Designing a helical minibinder against a DUF2730 family protein

An extended helical surface poses a chemical problem: its nonpolar side chains lie scattered among polar and charged ones, and a partner must cover the former while finding hydrogen bonds or opposite charges for the latter. The target here, a DUF2730 family protein from an unclassified Novosphingobium, presented such a surface to a two-helix minibinder of 92 residues. All structures and binding effects were computed, not measured, and may be mistaken.

Target sequence: MPSSLLNIMIDLWPIISAITPILFGAGFLYLRTQFPTKADFDSLARTVGDLANRLTATTTAVDHLAQEQDSAPTRIQLMEKIAAVDARVSGVERGLGSIERQLNSTNDYLKILVDRGLDR

Starting binder, the first working design: RLRRIRRRIRRLIRRIVRLVERINRYAEYTNKKAQKLVKKIQKLVKKTKGFGPRNSKLVKKLEDIVKRMQKKQKRIDKASAAQRRLVAALKA

In silico complex, binder last:
Amino acid sequence: MPSSLLNIMIDLWPIISAITPILFGAGFLYLRTQFPTKADFDSLARTVGDLANRLTATTTAVDHLAQEQDSAPTRIQLMEKIAAVDARVSGVERGLGSIERQLNSTNDYLKILVDRGLDR
Amino acid sequence: RLRRIRRRIRRLIRRIVRLVERINRYAEYTNKKAQKLVKKIQKLVKKTKGFGPRNSKLVKKLEDIVKRMQKKQKRIDKASAAQRRLVAALKA
């Protein structure tokens, strides 16, 4: 008697058809929120560019300080320039920390994908 | 139907892998520049030591800067290497 199977399919079809787009949409939104969008990636590219510029500028500042030491600077002048280098390095450290956090967050997400897709 | 869903999931995973590989390249690029900076600061440490012991506080400050940078670089290298292994596992 296939009538109970047919009735089950008919009764479940509206539920399945309503739930399916919700699950697909929720899964897609979840993956989107876990992973950078194009706008997030453009923001990351700007952050990396800014960090690269700060790294280059800090490297140049250190080179100039090394050259200035050949002129036997006063201790106060040297203290000021080293403090300036320290401040520049702190900015660099924050930028590198941002990249580290992105790597760790992305790695946590990838571990889930690997675990679900493969035996370990 | 089921093949279609599987194909869409595989496309999504490939897109994720491409974006992740780009993040990893950014991390390597910035870490390479950071290594150049660390080397320059290490030269500055040697020069500052050359002015005699009266600058020992300044040398300590520069050595602390090097230590902090190297620690951050090591963390990034470790996370980057882990990411490359995970990407390779996903491609398999």

1. The first round put lysine in place of binder Ala27, histidine in place of Met69, aspartate in place of Ser80 and tryptophan in place of Leu90. On the target, Ala27 and, faintly, Ser80 had touched Leu103, Met69 had covered Val89 and Val92, and Leu90 had met Leu113 and Val114. The modelled complex appeared far less stable than that of the working design. Lysine and histidine only grazed the target and tryptophan lost Val114, suggesting poorer nonpolar packing.

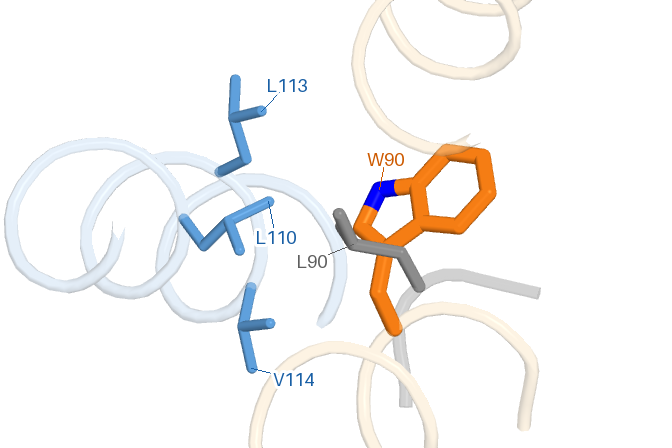
Tryptophan in place of Leu90 near target Leu113 and Val114, with the old side chain gray, the new one orange and target residues blue. Here and below, any dashes link polar atoms that lie close in one sampled model; the text counts only contacts that most of the models share.

2. Tyrosine replaced Arg22, arginine Lys47, glutamine Phe51 and threonine Val87. The originals had met target Phe41, Asp70, Gln69 and, lightly, Leu110, respectively. Predicted association was about on par with the working design, which was retained. Each newcomer kept that partner, and arginine preserved the salt bridge to Asp70, which probably explained the tolerance.

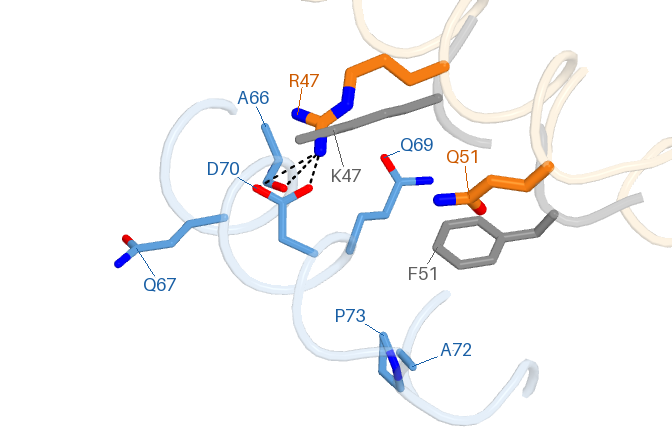
Arginine in place of Lys47 and glutamine in place of Phe51, near target Ala66, Gln69 and Asp70.

3. Histidine went in place of Lys33, leucine in place of Ala34 and threonine in place of Val87. Lys33 had lain against target Ala52 and Leu55 and hydrogen-bonded to Thr56, while the others made only glancing contact. Predicted affinity went down. Leucine reached target Leu96, but the shorter histidine lost the hydrogen bond and most of the packing, a plausible cost.

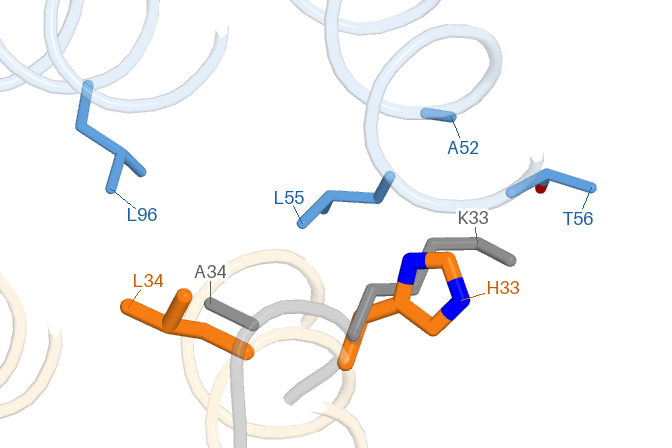
Histidine in place of Lys33 and leucine in place of Ala34, near target Leu55, Thr56 and Leu96.

4. Isoleucine replaced Ala34, threonine binder Leu44 and glutamine Thr48. Ala34 had brushed target Leu55 and Leu96, Leu44 had covered Val62, Leu65 and Ala66, and Thr48 had hydrogen-bonded to Gln69. The computed effect was strongly unfavorable. Isoleucine packed more closely, but threonine kept only Leu65, and glutamine touched Gln69 without bonding. Either loss could have outweighed the gain.

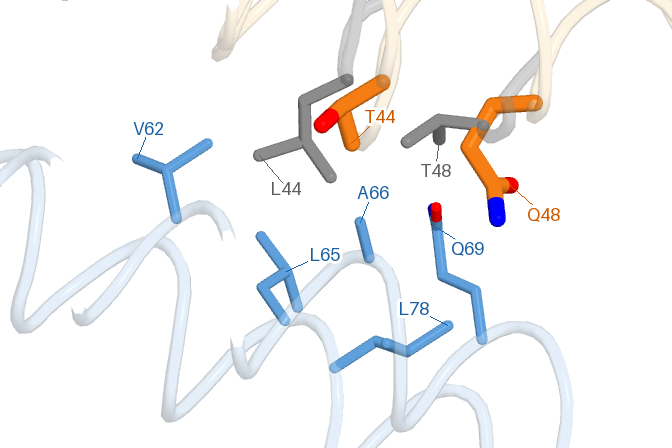
Threonine in place of binder Leu44 and glutamine in place of Thr48, near target Val62, Leu65 and Gln69.

5. This round put isoleucine in place of Thr30, which had touched target Leu51 and Ile99, and arginine in place of Lys40, which had met Thr59 and paired with Asp63. Introducing them raised predicted affinity, and both entered the working design. Isoleucine lay against target Val48, Leu51, Ala52 and Leu55, while arginine kept the salt bridge. That nonpolar patch probably suited a hydrocarbon better than a hydroxyl group, although neither substitution was tested alone.

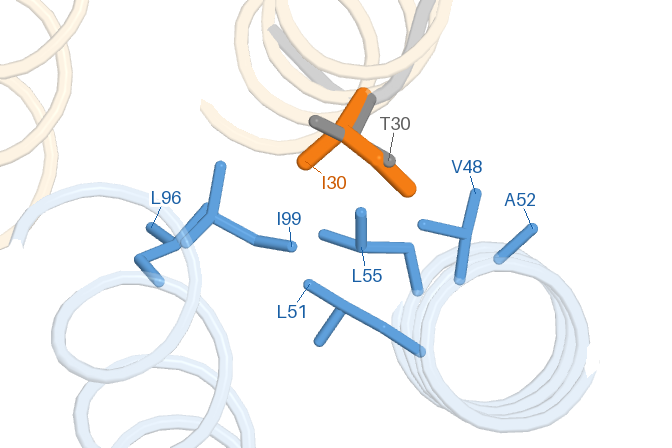
Isoleucine in place of Thr30, near target Val48, Leu51, Ala52 and Leu55.

6. Glutamine replaced Thr48, serine Leu58 and tryptophan Arg68. Thr48 had bonded to target Gln69, Leu58 had rested on Leu78, Met79 and Ile82, and Arg68 had formed salt bridges with Asp86 and Glu93. The prediction placed this variant far below the working design. Glutamine and serine scarcely reached the target, and tryptophan lay on Glu93 and Leu96 with no charge to offer. Lost hydrogen bonding, packing and charge pairing may all have contributed.

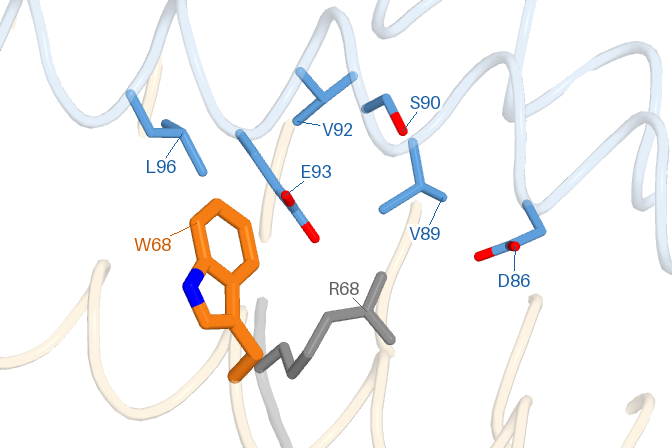
Tryptophan in place of Arg68, near target Asp86, Glu93 and Leu96.

7. Asparagine replaced Ala27, serine Thr48, tryptophan Phe51 and isoleucine Ala79. Both alanines had touched target Leu103, and the other two residues Gln69. The modelled complex appeared much less stable. Tryptophan added target Leu78 and Ile82, and isoleucine added Glu100 and Asn104, but asparagine only skimmed Leu103 and serine held no lasting contact. The added bulk apparently could not compensate.

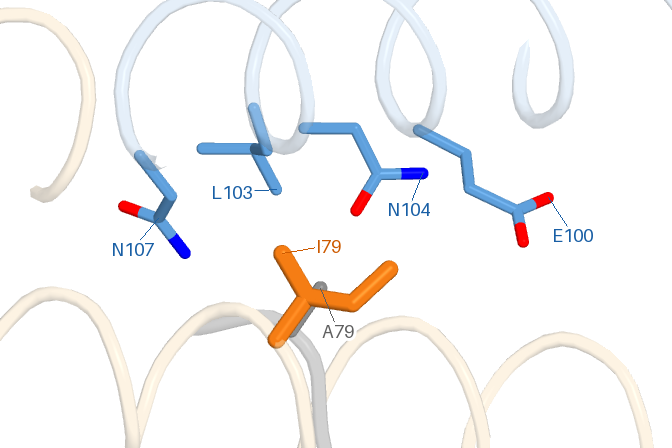
Isoleucine in place of Ala79, near target Glu100, Leu103 and Asn104.

8. Glutamine went in place of Ile23, lysine in place of Phe51, methionine in place of Ile65 and tyrosine in place of Leu86. In that order, the originals had touched target Leu44; Gln69; Asp86 and Val89; and Asn107, Leu110 and Lys111. Predicted association was favored over the working design, and all four were carried forward. Those contacts survived, while glutamine added target Leu103 and a hydrogen bond to Thr106, lysine bonded to the Gln69 backbone, and methionine reached Val85. Adding hydrogen bonds without sacrificing packing probably helped, though the credit could not be divided.

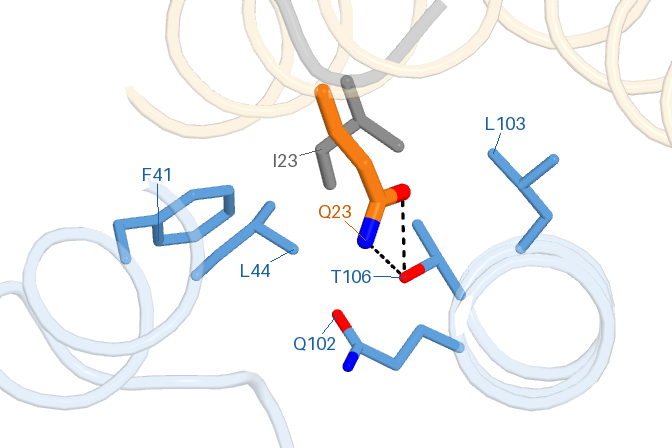
Glutamine in place of Ile23, near target Leu44, Leu103 and Thr106.

9. Lysine replaced both Leu19 and Ala79, and leucine both Thr48 and Met69. Leu19 had lain against target Phe35 and Phe41, Ala79 against Leu103, and Met69 against Val89, Val92 and Leu96, while Thr48 had bonded to Gln69. Predicted affinity fell steeply. The variant could not be placed reliably on the target, so its contacts were unknown. A charge beside the aromatic rings and removal of the threonine hydroxyl were possible causes.

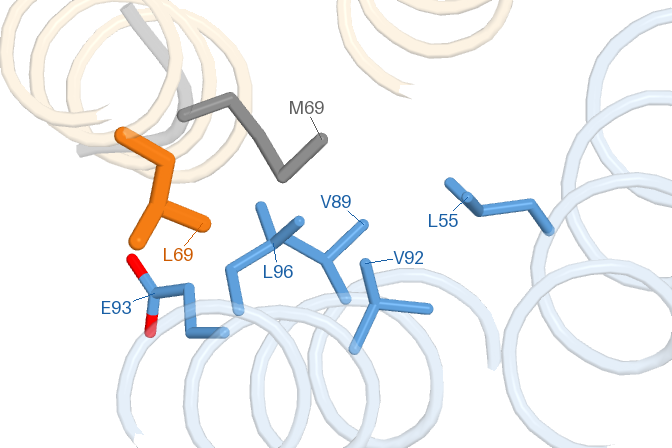
Leucine in place of Met69 near target Val89, Val92 and Leu96, with the variant overlaid on the earlier design's pose.

10. Methionine replaced Leu19, arginine Met65 and glycine Gln83. Leu19 had touched target Phe35 and Phe41, Met65 had covered Val85, Asp86 and Val89, and Gln83 had packed against and bonded to Asn107. The computed effect was unfavorable. Arginine gained salt bridges to target Asp86 and Glu93 and a hydrogen bond to Ser90, but left Val85. Methionine lost Phe35, and glycine offered Asn107 only a backbone bond. Thinner packing and glycine's tendency to loosen helices may have outweighed the new polar contacts.

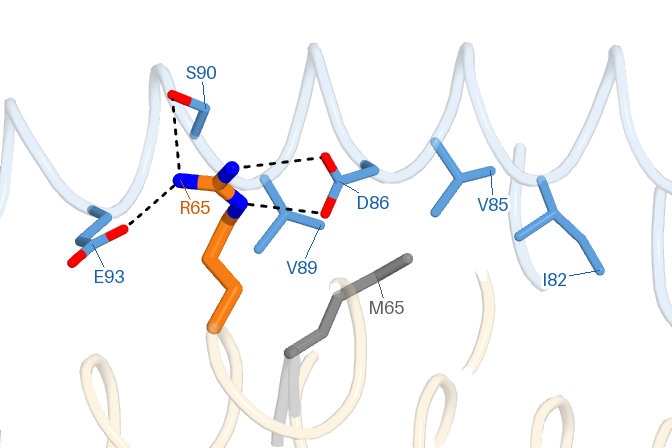
Arginine in place of Met65, near target Asp86, Ser90 and Glu93.

11. This round put glutamate in place of Ile9, leucine in place of Ile41 and glutamine in place of Ala82. Ile41 had rested on target Val62, while Ile9 and Ala82 had grazed Phe24 and Asn107, respectively. Introducing the three raised predicted affinity, and they joined the working design. Leucine still met Val62, glutamate brushed target Phe28, and glutamine remained marginal. The contacts did not explain the gain.

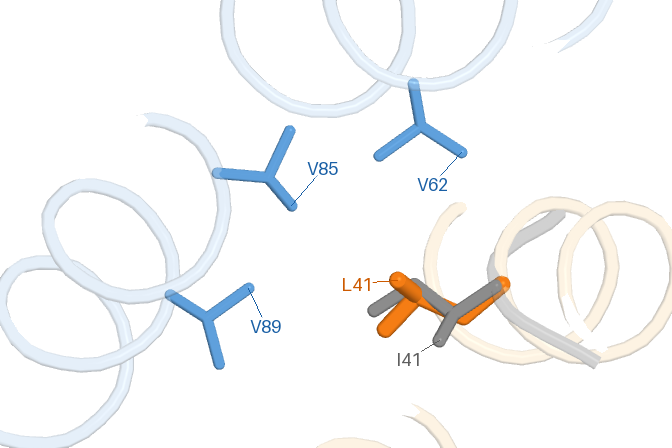
Leucine in place of Ile41, near target Val62, Val85 and Val89.

12. Lysine replaced Ala27, isoleucine Arg40, phenylalanine Leu62 and arginine Ala79. The alanines had touched target Leu103, Arg40 had paired with Asp63, and Leu62 had met Ile82. The prediction put the variant far below the working design. Phenylalanine added target Leu65 and arginine bonded to Asn104, but the Asp63 salt bridge vanished. Lysine kept Leu103 while binder Gln23 lost it, so crowding near position 27 may also have mattered.

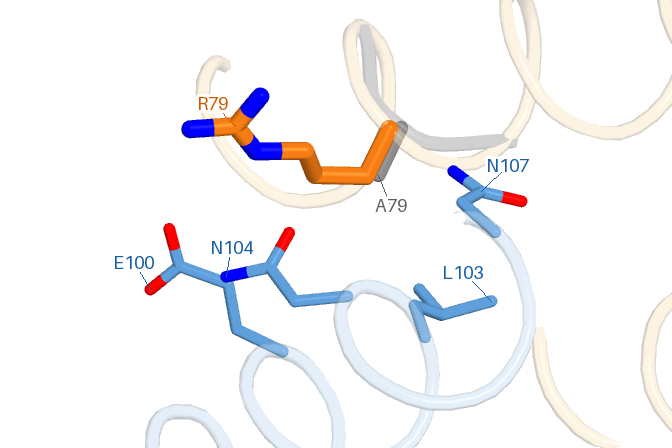
Arginine in place of Ala79, near target Leu103, Asn104 and Asn107.

13. Asparagine went in place of Leu37, which had covered target Leu55, Thr58 and Thr59, and tyrosine in place of Met65, which had covered Val85, Asp86 and Val89. The modelled complex appeared far less stable. Asparagine hydrogen-bonded to Thr59 but lost Thr58, and tyrosine bonded to Asp86 but lost Val85. Because polar groups must shed water to pair, these bonds were probably poor payment for the lost packing.

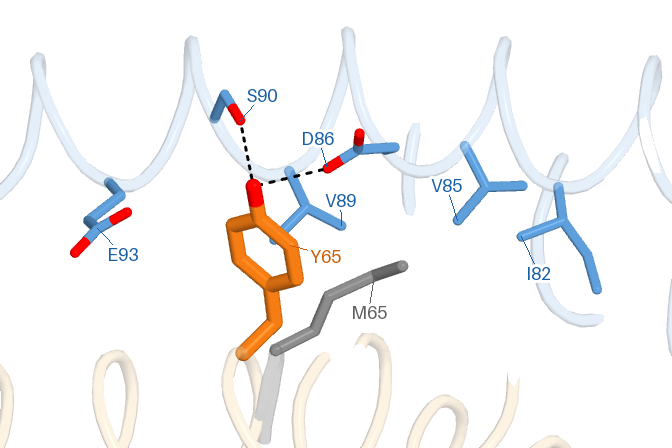
Tyrosine in place of Met65, near target Val85, Asp86 and Val89.

14. Phenylalanine replaced Ile30, serine Ala34, leucine Thr48 and arginine Gln83. Ile30 had occupied the patch around target Leu51, Ala34 had brushed Leu55 and Leu96, and Thr48 and Gln83 had bonded to Gln69 and Asn107, respectively. Predicted association was strongly disfavored relative to the working design. Each newcomer made fresh packing contacts, phenylalanine reaching target Leu96 and Ile99. However, position 48 lost its hydrogen bond and binder Gln23 lost its bond to target Thr106, suggesting a disturbed fit.

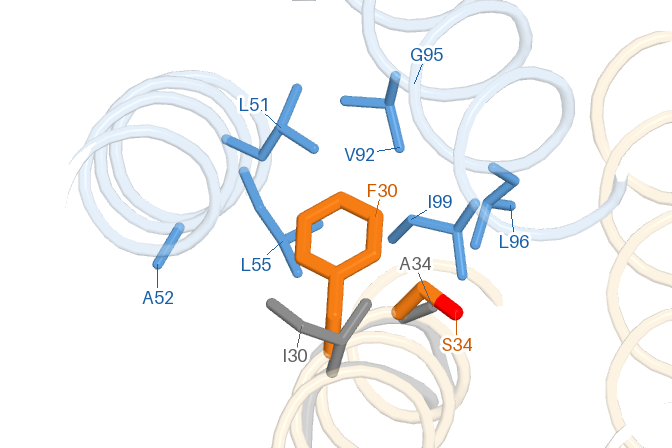
Phenylalanine in place of Ile30 and serine in place of Ala34, near target Leu51, Leu55, Leu96 and Ile99.

15. Isoleucine returned in place of Leu41, with leucine in place of Met69 and glutamate in place of binder Arg75. The outgoing residues had touched target Val62; Val89, Val92 and Leu96; and Glu100. Predicted affinity stayed about the same, and the working design stood. Isoleucine kept Val62, leucine kept only Val89, and glutamate sat near the like-charged Glu100. These positions seemed more tolerant than their contacts implied.

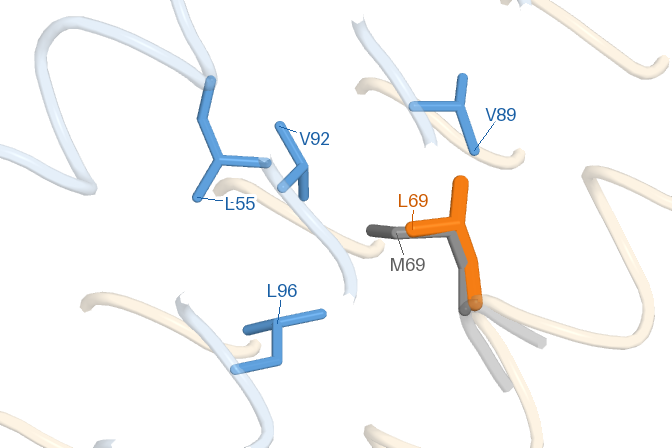
Leucine in place of Met69, near target Val89, Val92 and Leu96.

16. Leucine replaced Met69, glycine Lys72, glutamate Gln73 and lysine Ala79. Met69 had covered target Val89, Val92 and Leu96, Lys72 had paired with Glu100, Gln73 had lacked a steady partner, and Ala79 had touched Leu103. The substitutions had essentially no predicted effect and were not kept. Leucine held both valines, glycine gave up the salt bridge, glutamate grazed Leu96, and lysine added packing on Glu100 and a bond to target Asn104. Gains and losses may have cancelled.

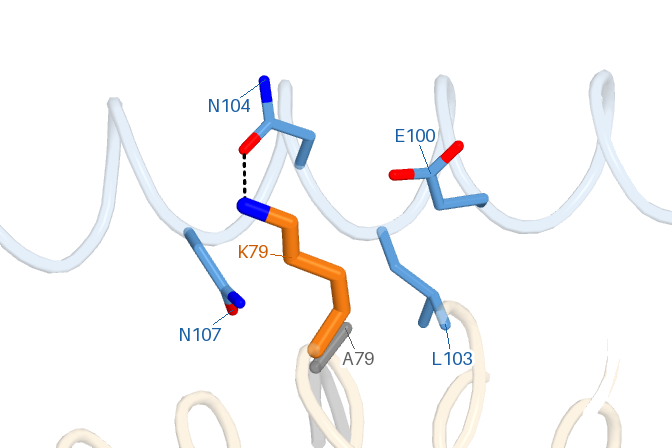
Lysine in place of Ala79, near target Glu100, Leu103 and Asn104.

The best design was the one from round 11, which also carried the substitutions of rounds 5 and 8. It differed from the start by Glu9, Gln23, Ile30, Arg40, Leu41, Lys51, Met65, Gln82 and Tyr86, and was predicted to bind far better, with a confidently modelled interface.

Final sequence: RLRRIRRRERRLIRRIVRLVERQNRYAEYINKKAQKLVKRLQKLVKKTKGKGPRNSKLVKKLEDMVKRMQKKQKRIDKASAQQRRYVAALKA

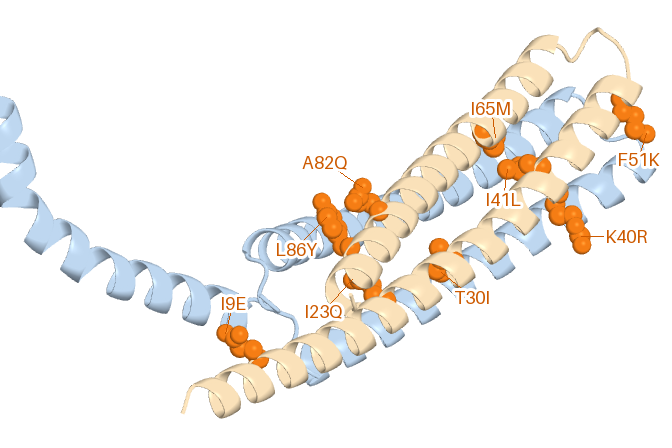
The whole final complex, with the target pale blue, the binder pale orange and the side chains that differ from the start as orange spheres.

Overall, the predictions favored a long stripe of aliphatic side chains on the binder: Leu19 against target Phe35 and Phe41, Ile30 and Leu37 around Leu55, Leu44 by Val62 and Leu65, Leu58 by Ile82, and Met65 over Val85 and Val89. They also favored hydrogen-bonding side chains of suitable reach, with binder Gln23, Lys33, Thr48 and Gln83 meeting target Thr106, Thr56, Gln69 and Asn107, respectively. Positive charges at binder positions 40, 47 and 68 answered target Asp63, Asp70 and the pair Asp86 and Glu93, while positions 22, 72 and 75 appeared more forgiving.

Because substitutions always came in groups, the warnings remained inferences. Every variant that enlarged binder Ala27 or replaced Thr48 was predicted to be far worse, as were those with small polar residues in place of Leu37, Leu44 or Leu58. The predictions favored new contacts when these left the existing packing and hydrogen bonds largely intact.